A binder for this DUF6894 domain-containing protein faces a problem of mixed chemistry. The site spans a helix, strands and loops, and it sets nonpolar side chains beside hydroxyls and carboxylates. Covering the former releases ordered water, but burying the latter is costly unless the binder replaces their hydrogen bonds to solvent.

Target sequence: MRYYFDIADDFLAVSDSEGTEYASLEVATKEAIIAVTSIARDVFTSKGSQVTVTVRNEDRPLFEMTVRMARRQLD

Starting nanobody (VHH): QVQLQESGGGLVQAGGSLRLSCAASGNISGSSPTGWYRQAPGKEREFVAGIVFIIKSYADSVKGRFTISRDNAKNTVYLQMNSLKPEDTAVYYCAAYRFGREGDYWGQGTQVTVSS

Backbone model:
Amino acid sequence: MRYYFDIADDFLAVSDSEGTEYASLEVATKEAIIAVTSIARDVFTSKGSQVTVTVRNEDRPLFEMTVRMARRQLD
Amino acid sequence: QVQLQESGGGLVQAGGSLRLSCAASGNISGSSPTGWYRQAPGKEREFVAGIVFIIKSYADSVKGRFTISRDNAKNTVYLQMNSLKPEDTAVYYCAAYRFGREGDYWGQGTQVTVSS
Repeated sequence: MRYYFDIADDFLAVSDSEGTEYASLEVATKEAIIAVTSIARDVFTSKGSQVTVTVRNEDRPLFEMTVRMARRQLD
Repeated sequence: QVQLQESGGGLVQAGGSLRLSCAASGNISGSSPTGWYRQAPGKEREFVAGIVFIIKSYADSVKGRFTISRDNAKNTVYLQMNSLKPEDTAVYYCAAYRFGREGDYWGQGTQVTVSS
């Protein structure tokens, strides 16, 4: 089945217009996790504190996943 | 520093094909949104296609005719342009962005001319 990934942080939003065929939603979800966590590293080593991926099929959005980093000073 | 170098532009007859390349150097990777914009004389610059990771985006006017791809080993993004039309005549610019910050990077542009 074909799935689409949209990714956004505070500075950029990109939309998937081509999509990719995956054997299952489980496989597509693992790919989305890899993508958003890889981008999160760039976001957190820069000026951002969160990034979100939205997973869609051809008909509708299914769910979104957000990676957030928060820093709290101790002492 | 980021540097983007376009190549592959030229003159082609309508219905023909061209492949543009954008070689990136510096702190730009597959997790950096990279893509193509174009500007025809007297027109505003418009988005053509973009890629980040496995995510690909296209302007409606090129969808189905143009294909964007990335070779991570060469840090190069390609735009395969098929079924070219005179309306595709423009200077094509490679652009790159990084998540988590403002700012963009641009190449010098490459001319594409489609004759009827």

Residues are numbered sequentially along each chain, without an antibody numbering scheme. Nothing was measured at the bench: the structures were predicted, and each effect was judged from a computed assessment of the interface. Every mutant was made from the running best and compared with it, and all substitutions were in the binder.

## Mutant 1: positions 52 and 102

Val52 to Ile in CDR2, with Glu102 to Tyr in CDR3, was computed to be unfavorable. The larger Ile52 traded target Val14 for Ile39, while Tyr102 gave up the glutamate's contact with target Phe11. CDR1 gained hydrogen bonds to the target helix, but binder Lys56 lost backbone bonds to target Ser17 and Glu18. The starting design remained the running best.

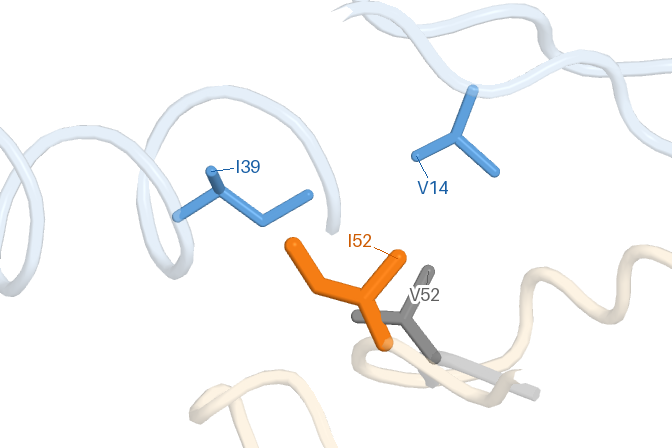
Val52 to Ile near target Val14 and Ile39, with the old side chain gray, the new one orange and target residues blue. In every panel, a dashed line is a polar contact in that particular model; the discussion ignores those that don't recur across predictions.

## Mutant 2: positions 53, 55 and 99

Phe53 to Trp, Ile55 to Leu and Phe99 to Tyr were together expected to reduce affinity greatly. Phe99 of CDR3 had nestled among target Ile7, Asp9, Leu12, Val14 and Ile39. Tyrosine lay instead against Phe11, Asp42, Val43 and Ser46, perhaps because its hydroxyl suited the largely nonpolar patch poorly. Leu55 lost target Val14, and Trp53 spread along the helix.

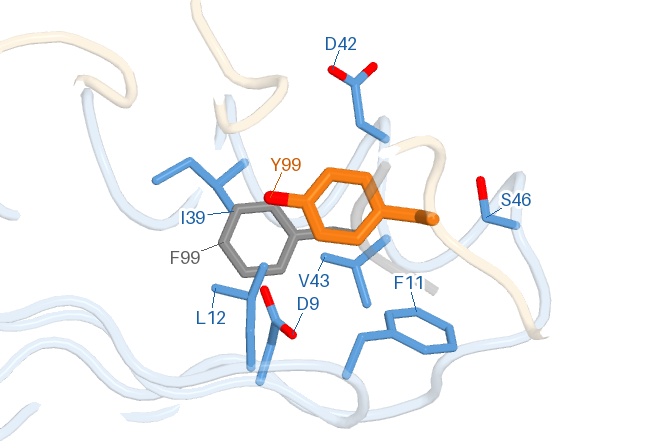
Phe99 to Tyr, with the old binder laid onto the new pose, among target residues including Phe11, Leu12, Ile39 and Val43.

## Mutant 3: positions 31, 53 and 98

Ser31 to Asn, Phe53 to Trp and Arg98 to Tyr were expected to enhance affinity, and this mutant became the running best. In CDR1, Asn31 exchanged the serine's hydrogen bond to target Asp42 for one to Ser38, and also rested against Ile39. The broad indole of Trp53 kept target Ala35 and added Phe5, Ile7 and Glu31. Position 98 only grazed target Leu12 either way. Tryptophan was evidently acceptable here, which cast suspicion on the other substitutions in mutant 2.

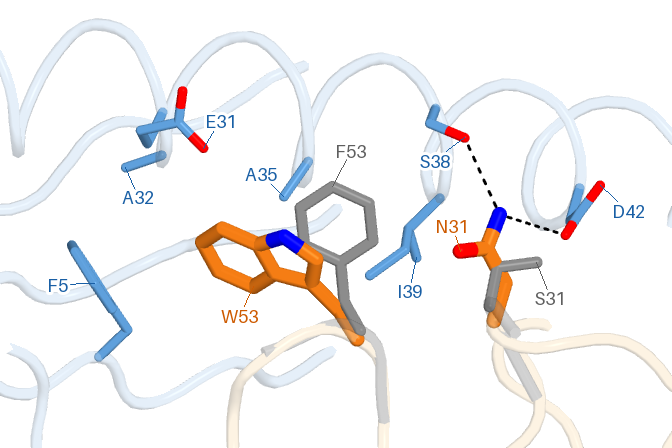
Phe53 to Trp and Ser31 to Asn beside target residues including Phe5, Ala35, Ser38 and Asp42.

## Mutant 4: positions 54, 102 and 103

The combination of Ile54 to His, Glu102 to Pro and Gly103 to Glu was computed to be unfavorable. His54 did not keep the isoleucine's contact with target Phe5, Pro102 only brushed target Phe11, and position 103 stayed unengaged. The whole binder shifted and Asn31 lost its hold on the helix, making a single cause hard to identify.

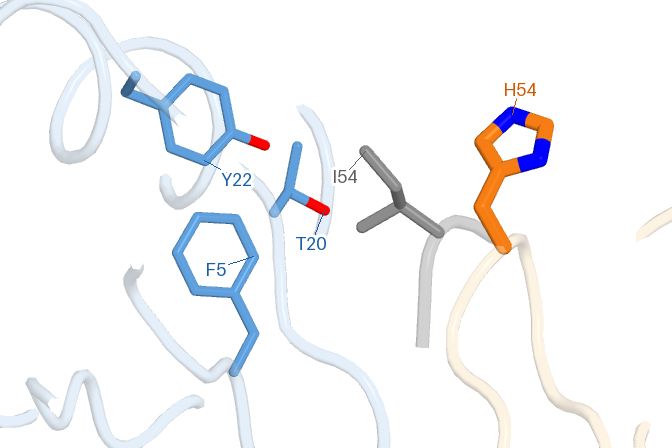
Ile54 to His near target Phe5, Thr20 and Tyr22.

## Mutant 5: positions 58, 97 and 101

A reduction in affinity was expected from Tyr58 to Leu, Tyr97 to His and Arg101 to Tyr. Leu58 retained the backbone bond to target Ser17 but, lacking a hydroxyl, could not reproduce the tyrosine's bond to Glu18. His97 still met target Leu12, and Tyr101 leaned on Ser46. Binder Phe99 also lost Leu12 and Val14, so both polar and nonpolar losses may have mattered.

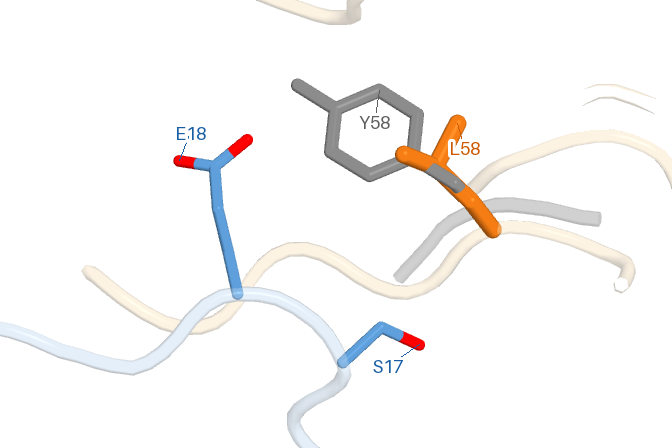
Tyr58 to Leu beside target Ser17 and Glu18.

## Mutant 6: positions 53 and 54

Trp53 to Arg with Ile54 to His was computed to be unfavorable. Arginine lay against target Ala35 and Ile39, abandoning the indole's contacts with Phe5, Ile7 and Glu31. His54 kept target Phe5 and added a hydrogen bond to Tyr22. That gain apparently did not offset the losses, which included binder Asn31's bond to target Ser38.

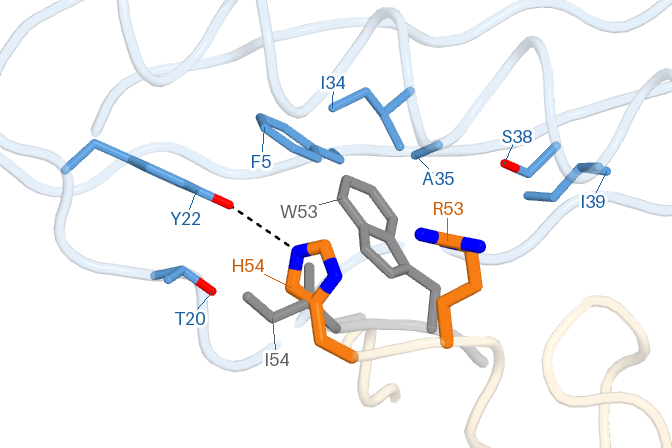
Trp53 to Arg and Ile54 to His among target residues including Phe5, Tyr22, Ala35 and Ile39.

## Mutant 7: positions 30, 33 and 53

Gly30 to Ile, Pro33 to Leu and Trp53 to Arg were computed to be favorable, and all passed into the new running best. Arg53 again met target Ala35 and Ile39, but now also hydrogen-bonded to Ser38, a pairing suited to its nonpolar stem and polar tip. Leu33 touched target Leu12 and Val14, as proline had, and may have covered them better. Ile30 found no steady partner, while binder Asn31 gained a bond to the Ser38 backbone. The credit could not be divided.

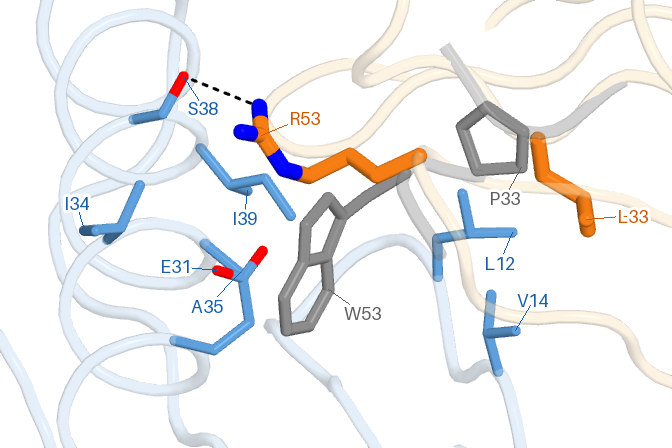
Trp53 to Arg and Pro33 to Leu with target residues including Leu12, Val14, Ala35 and Ser38.

## Mutant 8: positions 54 and 100

Ile54 to Val and Gly100 to Arg were expected to reduce affinity. The backbone of Gly100 had hydrogen-bonded to target Asp9, Ser46, Lys47 and Gly48, whereas arginine made no lasting contact. So close an approach probably left little room for a side chain. The shorter Val54 only skimmed target Thr20, where isoleucine had by now settled, and binder Asn31 lost its bonds to the helix.

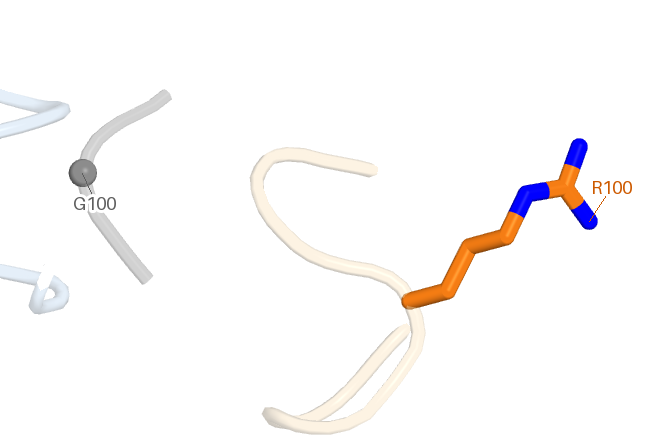
Gly100 to Arg, with the old binder laid onto the new pose and no target residue close enough to be drawn.

## Mutant 9: positions 57, 98 and 102

Ser57 to Thr, Tyr98 to Phe and Glu102 to Ser left predicted affinity essentially unchanged, and they were not retained. Threonine preserved a hydroxyl and the bond to the backbone of target Ser15, adding a contact with Val14. Phe98 remained peripheral, and Ser102 loosened the contact with target Phe11. Neither the hydroxyl at 98 nor the charge at 102 appeared essential.

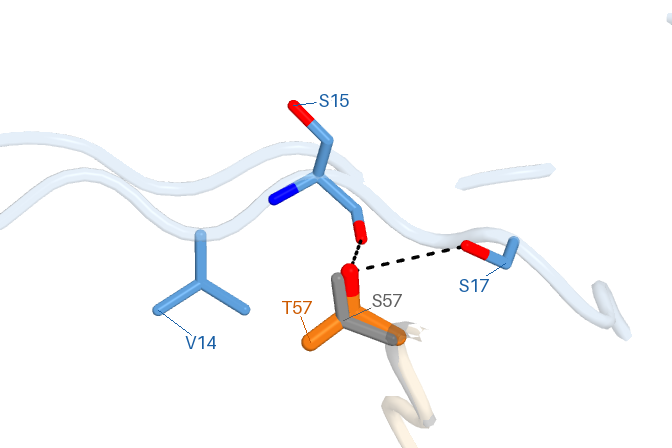
Ser57 to Thr beside target Val14, Ser15 and Ser17.

## Mutant 10: positions 33, 57 and 100

Leu33 to Ile, Ser57 to Asp and Gly100 to Leu were computed to be strongly unfavorable. Leu100 touched target Phe11, Val43 and their neighbors, but kept only the Asp9 bond from glycine's backbone network. Added bulk seemed a poor exchange for those bonds. Ile33 preserved the leucine's contacts. Asp57 added a bond to target Ser17, although its charge near Asp16 and Glu18 may have been a liability.

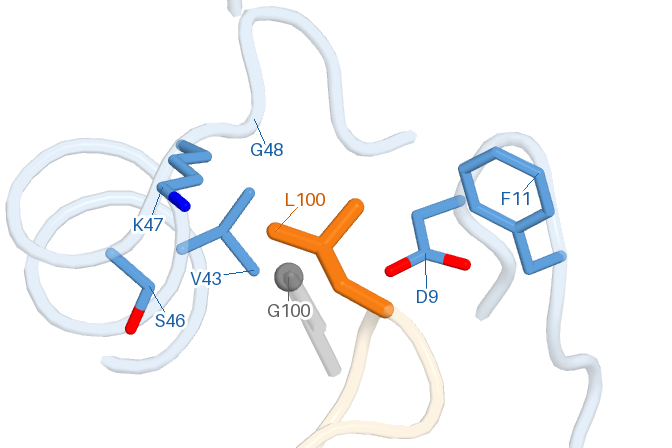
Gly100 to Leu among target Asp9, Phe11, Val43, Ser46, Lys47 and Gly48.

## Mutant 11: positions 31, 55 and 56

A large reduction in affinity was expected for Asn31 to Met, Ile55 to Leu and Lys56 to Tyr. The binder could not be placed reliably, so only the old contacts offered clues. Methionine lacked the amide with which Asn31 had engaged target Ser38 and Asp42. Leucine altered the shape presented to target Phe5 and Ile7, and tyrosine removed a positive charge beside Glu18.

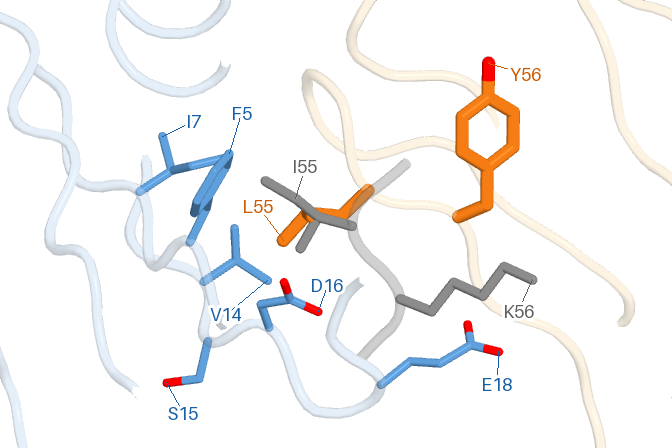
Ile55 to Leu and Lys56 to Tyr near target residues including Phe5, Ile7, Asp16 and Glu18.

## Mutant 12: positions 53, 54 and 57

Arg53 to Tyr, Ile54 to Glu and Ser57 to Asn proved unfavorable in the computation. Tyr53 kept target Ala35 but lost Ile39 and the bond to Ser38. Glu54 left target Thr20, perhaps because its carboxylate preferred solvent. Asn57 gained a bond to target Ser17, as aspartate had, again without an overall benefit.

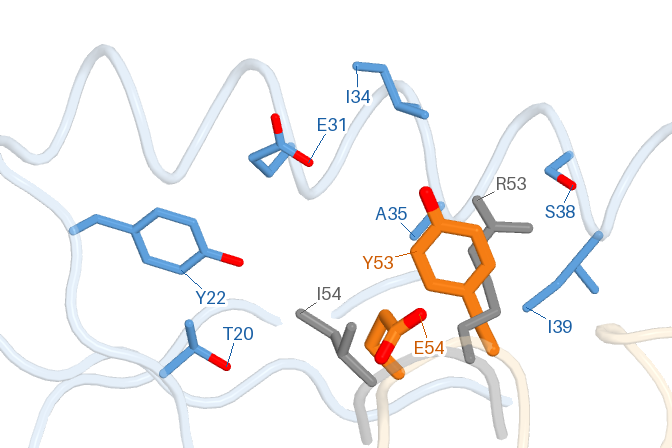
Arg53 to Tyr and Ile54 to Glu with target residues including Thr20, Ala35, Ser38 and Ile39.

## Mutant 13: positions 53 and 54

Arg53 to Leu with Ile54 to His was computed to be about neutral and was not carried forward. Leucine maintained the nonpolar contacts with target Ala35 and Ile39 but could not bond to Ser38. His54 exchanged target Thr20 for Phe5 and a hydrogen bond to Tyr22. Either these changes offset each other, or both mattered little.

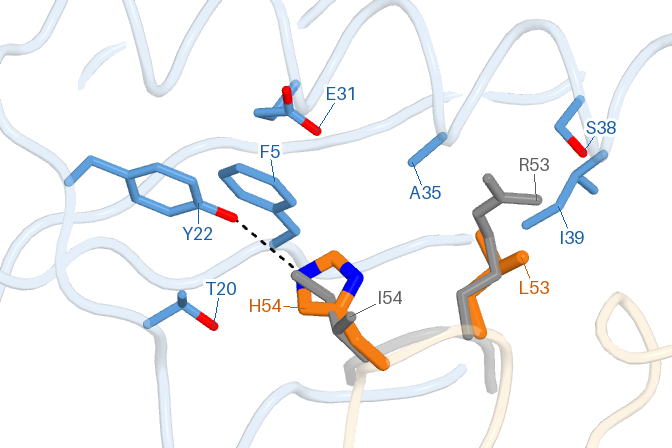
Arg53 to Leu and Ile54 to His near target residues including Phe5, Tyr22, Ala35 and Ser38.

## Mutant 14: positions 54 and 103

No appreciable change in affinity was expected from Ile54 to His with Gly103 to Glu, so the running best stood. His54 again engaged target Phe5 and Tyr22, while position 103 had no steady partner before or after. Small losses elsewhere, including binder Gly100's bond to target Ser46, may have cancelled any gain.

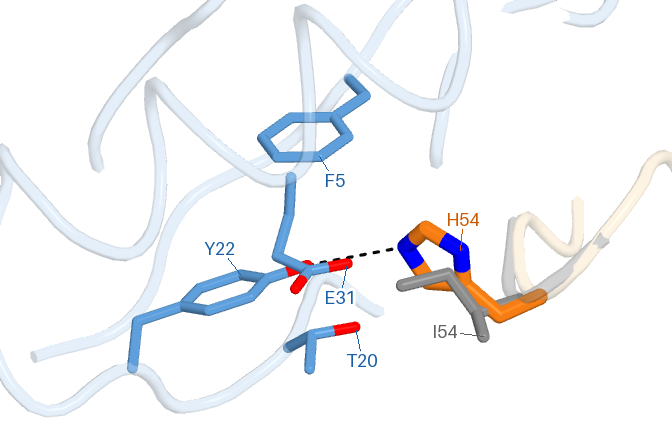
Ile54 to His with target Phe5, Thr20, Tyr22 and Glu31.

## Mutant 15: positions 29, 31 and 57

Ser29 to Arg, Asn31 to Leu and Ser57 to Leu were expected to reduce affinity sharply, and no dependable binding geometry emerged. Each original residue had formed hydrogen bonds: Ser29 to target Asp42, Asn31 to Ser38 and Asp42, and Ser57 to the Ser15 backbone. The leucine side chains could form none, and may have left polar target groups without partners.

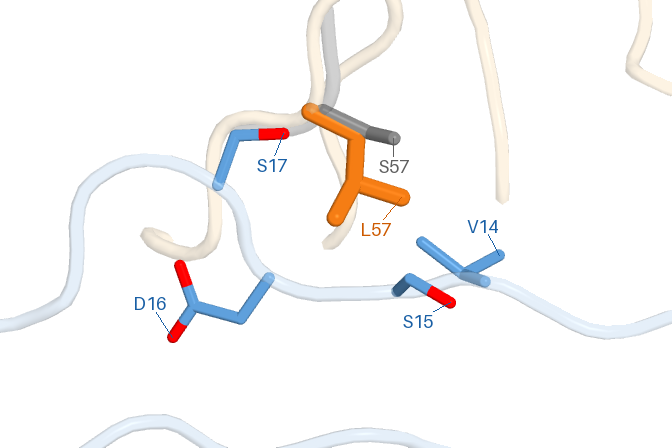
Ser57 to Leu, with the mutant laid onto the earlier design's pose, beside target Val14, Ser15, Asp16 and Ser17.

## Mutant 16: positions 58, 98 and 100

Tyr58 to Trp, Tyr98 to Val and Gly100 to Ala were computed to be unfavorable. Trp58 still lay against target Ser17 and Glu18 but lost the hydrogen bond to Glu18, and Val98 gave up already marginal contacts. Ala100 kept the backbone bond to target Asp9 while losing those to Ser46, Lys47 and Gly48. Even a methyl group seemed too much for this close approach.

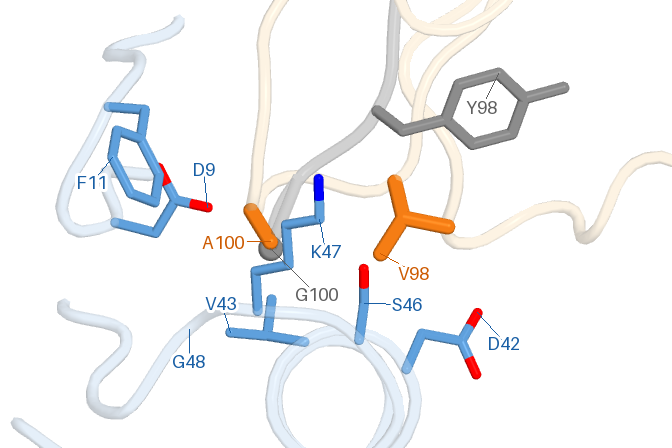
Gly100 to Ala and Tyr98 to Val near target residues including Asp9, Phe11, Ser46 and Lys47.

## Mutant 17: positions 55, 97 and 101

For Ile55 to Leu, Tyr97 to Pro and Arg101 to Ser, the computed effect was severely unfavorable. The predicted complex was too uncertain to interpret. Proline could have distorted CDR3 where Tyr97 had met target Leu12, whereas Arg101 had been only lightly engaged. Every mutant containing Leu55 had fared very poorly, suggesting that the surface at target Phe5 and Ile7 preferred isoleucine's branching, though this substitution was never tested alone.

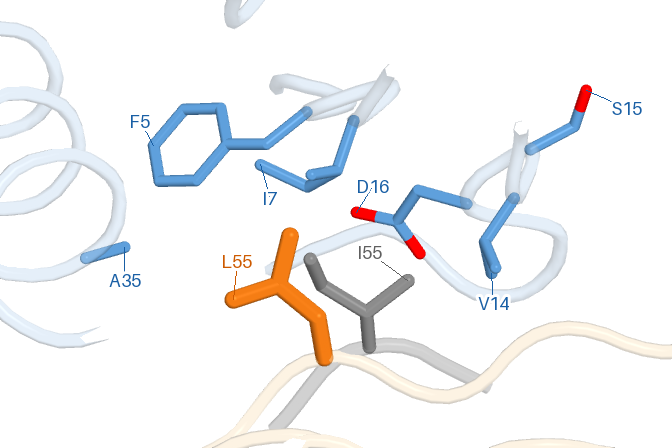
Ile55 to Leu among target residues including Phe5, Ile7, Val14 and Asp16.

## Mutant 18: positions 54 and 97

Ile54 to His with Tyr97 to Leu was expected to enhance affinity, giving a new running best. His54 left target Thr20 to lie against Phe5 and hydrogen-bond to Tyr22. Leu97 kept the tyrosine's contact with target Leu12, and binder Phe99 regained Val14. Since His54 had brought no gain in mutants 13 and 14, the smaller leucine may have helped by letting CDR3 settle, but the comparison did not isolate it.

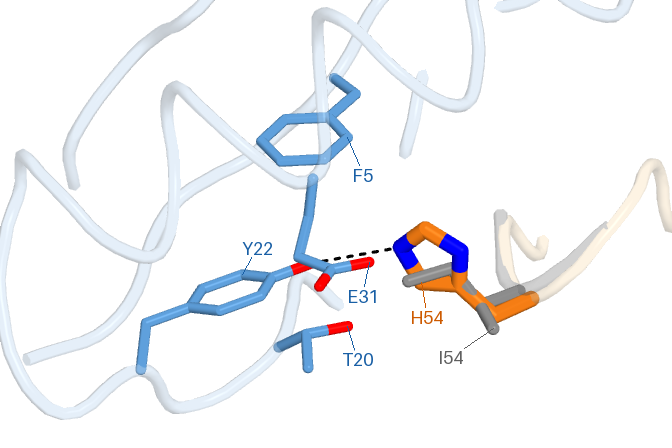
Ile54 to His beside target Phe5, Thr20, Tyr22 and Glu31.

## Mutant 19: positions 29, 102 and 103

Ser29 to Gly, Glu102 to Pro and Gly103 to Glu were computed to make little difference and were not adopted. Gly29 lost a faint contact with target Asp42, and Pro102 maintained the contact with Phe11. Glu103 formed a salt bridge with target Lys47, but such pairs often contribute little when water competes for both charges.

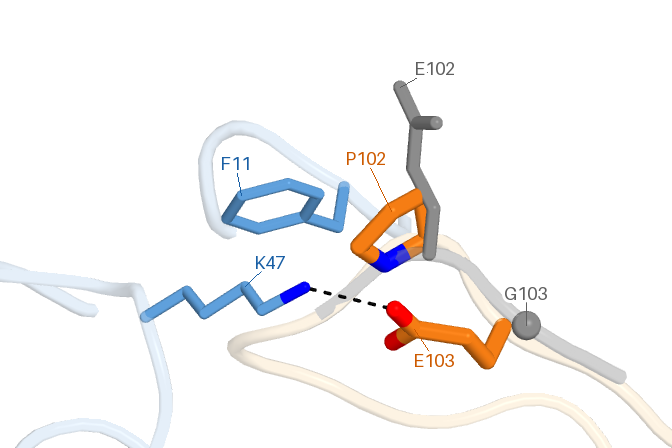
Glu102 to Pro and Gly103 to Glu with target Phe11 and Lys47.

## The resulting design

Mutant 18 was the best overall, with a confidently modelled interface and a predicted affinity far above that of the start. It carried Asn31 and Tyr98 from mutant 3, Ile30, Leu33 and Arg53 from mutant 7, and its own His54 and Leu97.

Final sequence: QVQLQESGGGLVQAGGSLRLSCAASGNISINSLTGWYRQAPGKEREFVAGIVRHIKSYADSVKGRFTISRDNAKNTVYLQMNSLKPEDTAVYYCAALYFGREGDYWGQGTQVTVSS

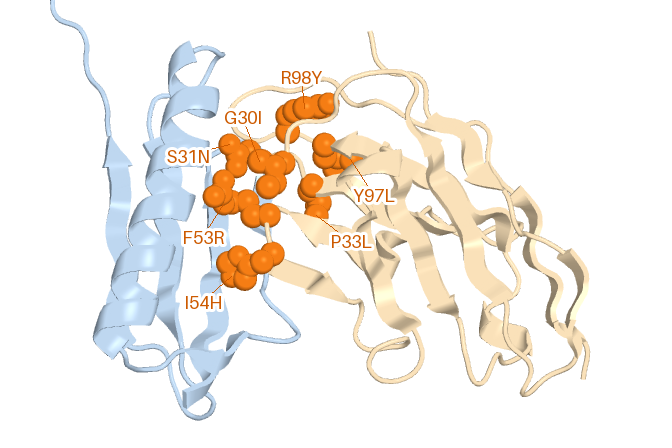
The whole final complex, with the target pale blue, the binder pale orange and side chains that differ from the start shown as orange spheres.

The predictions favored nonpolar side chains over the target's Phe5, Ile7, Leu12, Val14 and Ile39, supplied by binder Phe99, Ile55, Val52, Leu33 and Leu97. Around this patch they favored specific polar partners in the binder: Asn31 for target Ser38 and Asp42, serine or threonine at 57 for the Ser15 backbone, and Lys56 and Tyr58 for Ser17 and Glu18. Glycine at 100 let the binder's backbone meet target Asp9 and the loop from Ser46 to Gly48.

Binder position 53 accepted varied side chains against the helix, with arginine also reaching target Ser38. Histidine at 54 suited target Phe5 and Tyr22, though its benefit depended on context, and positions 98, 102 and 103 appeared more permissive. With the caution that substitutions were always tested in groups, the predictions argued against any side chain at 100, leucine at 55, tyrosine at 99, nonpolar replacements at 31 and 57, and loss of the tyrosine at 58.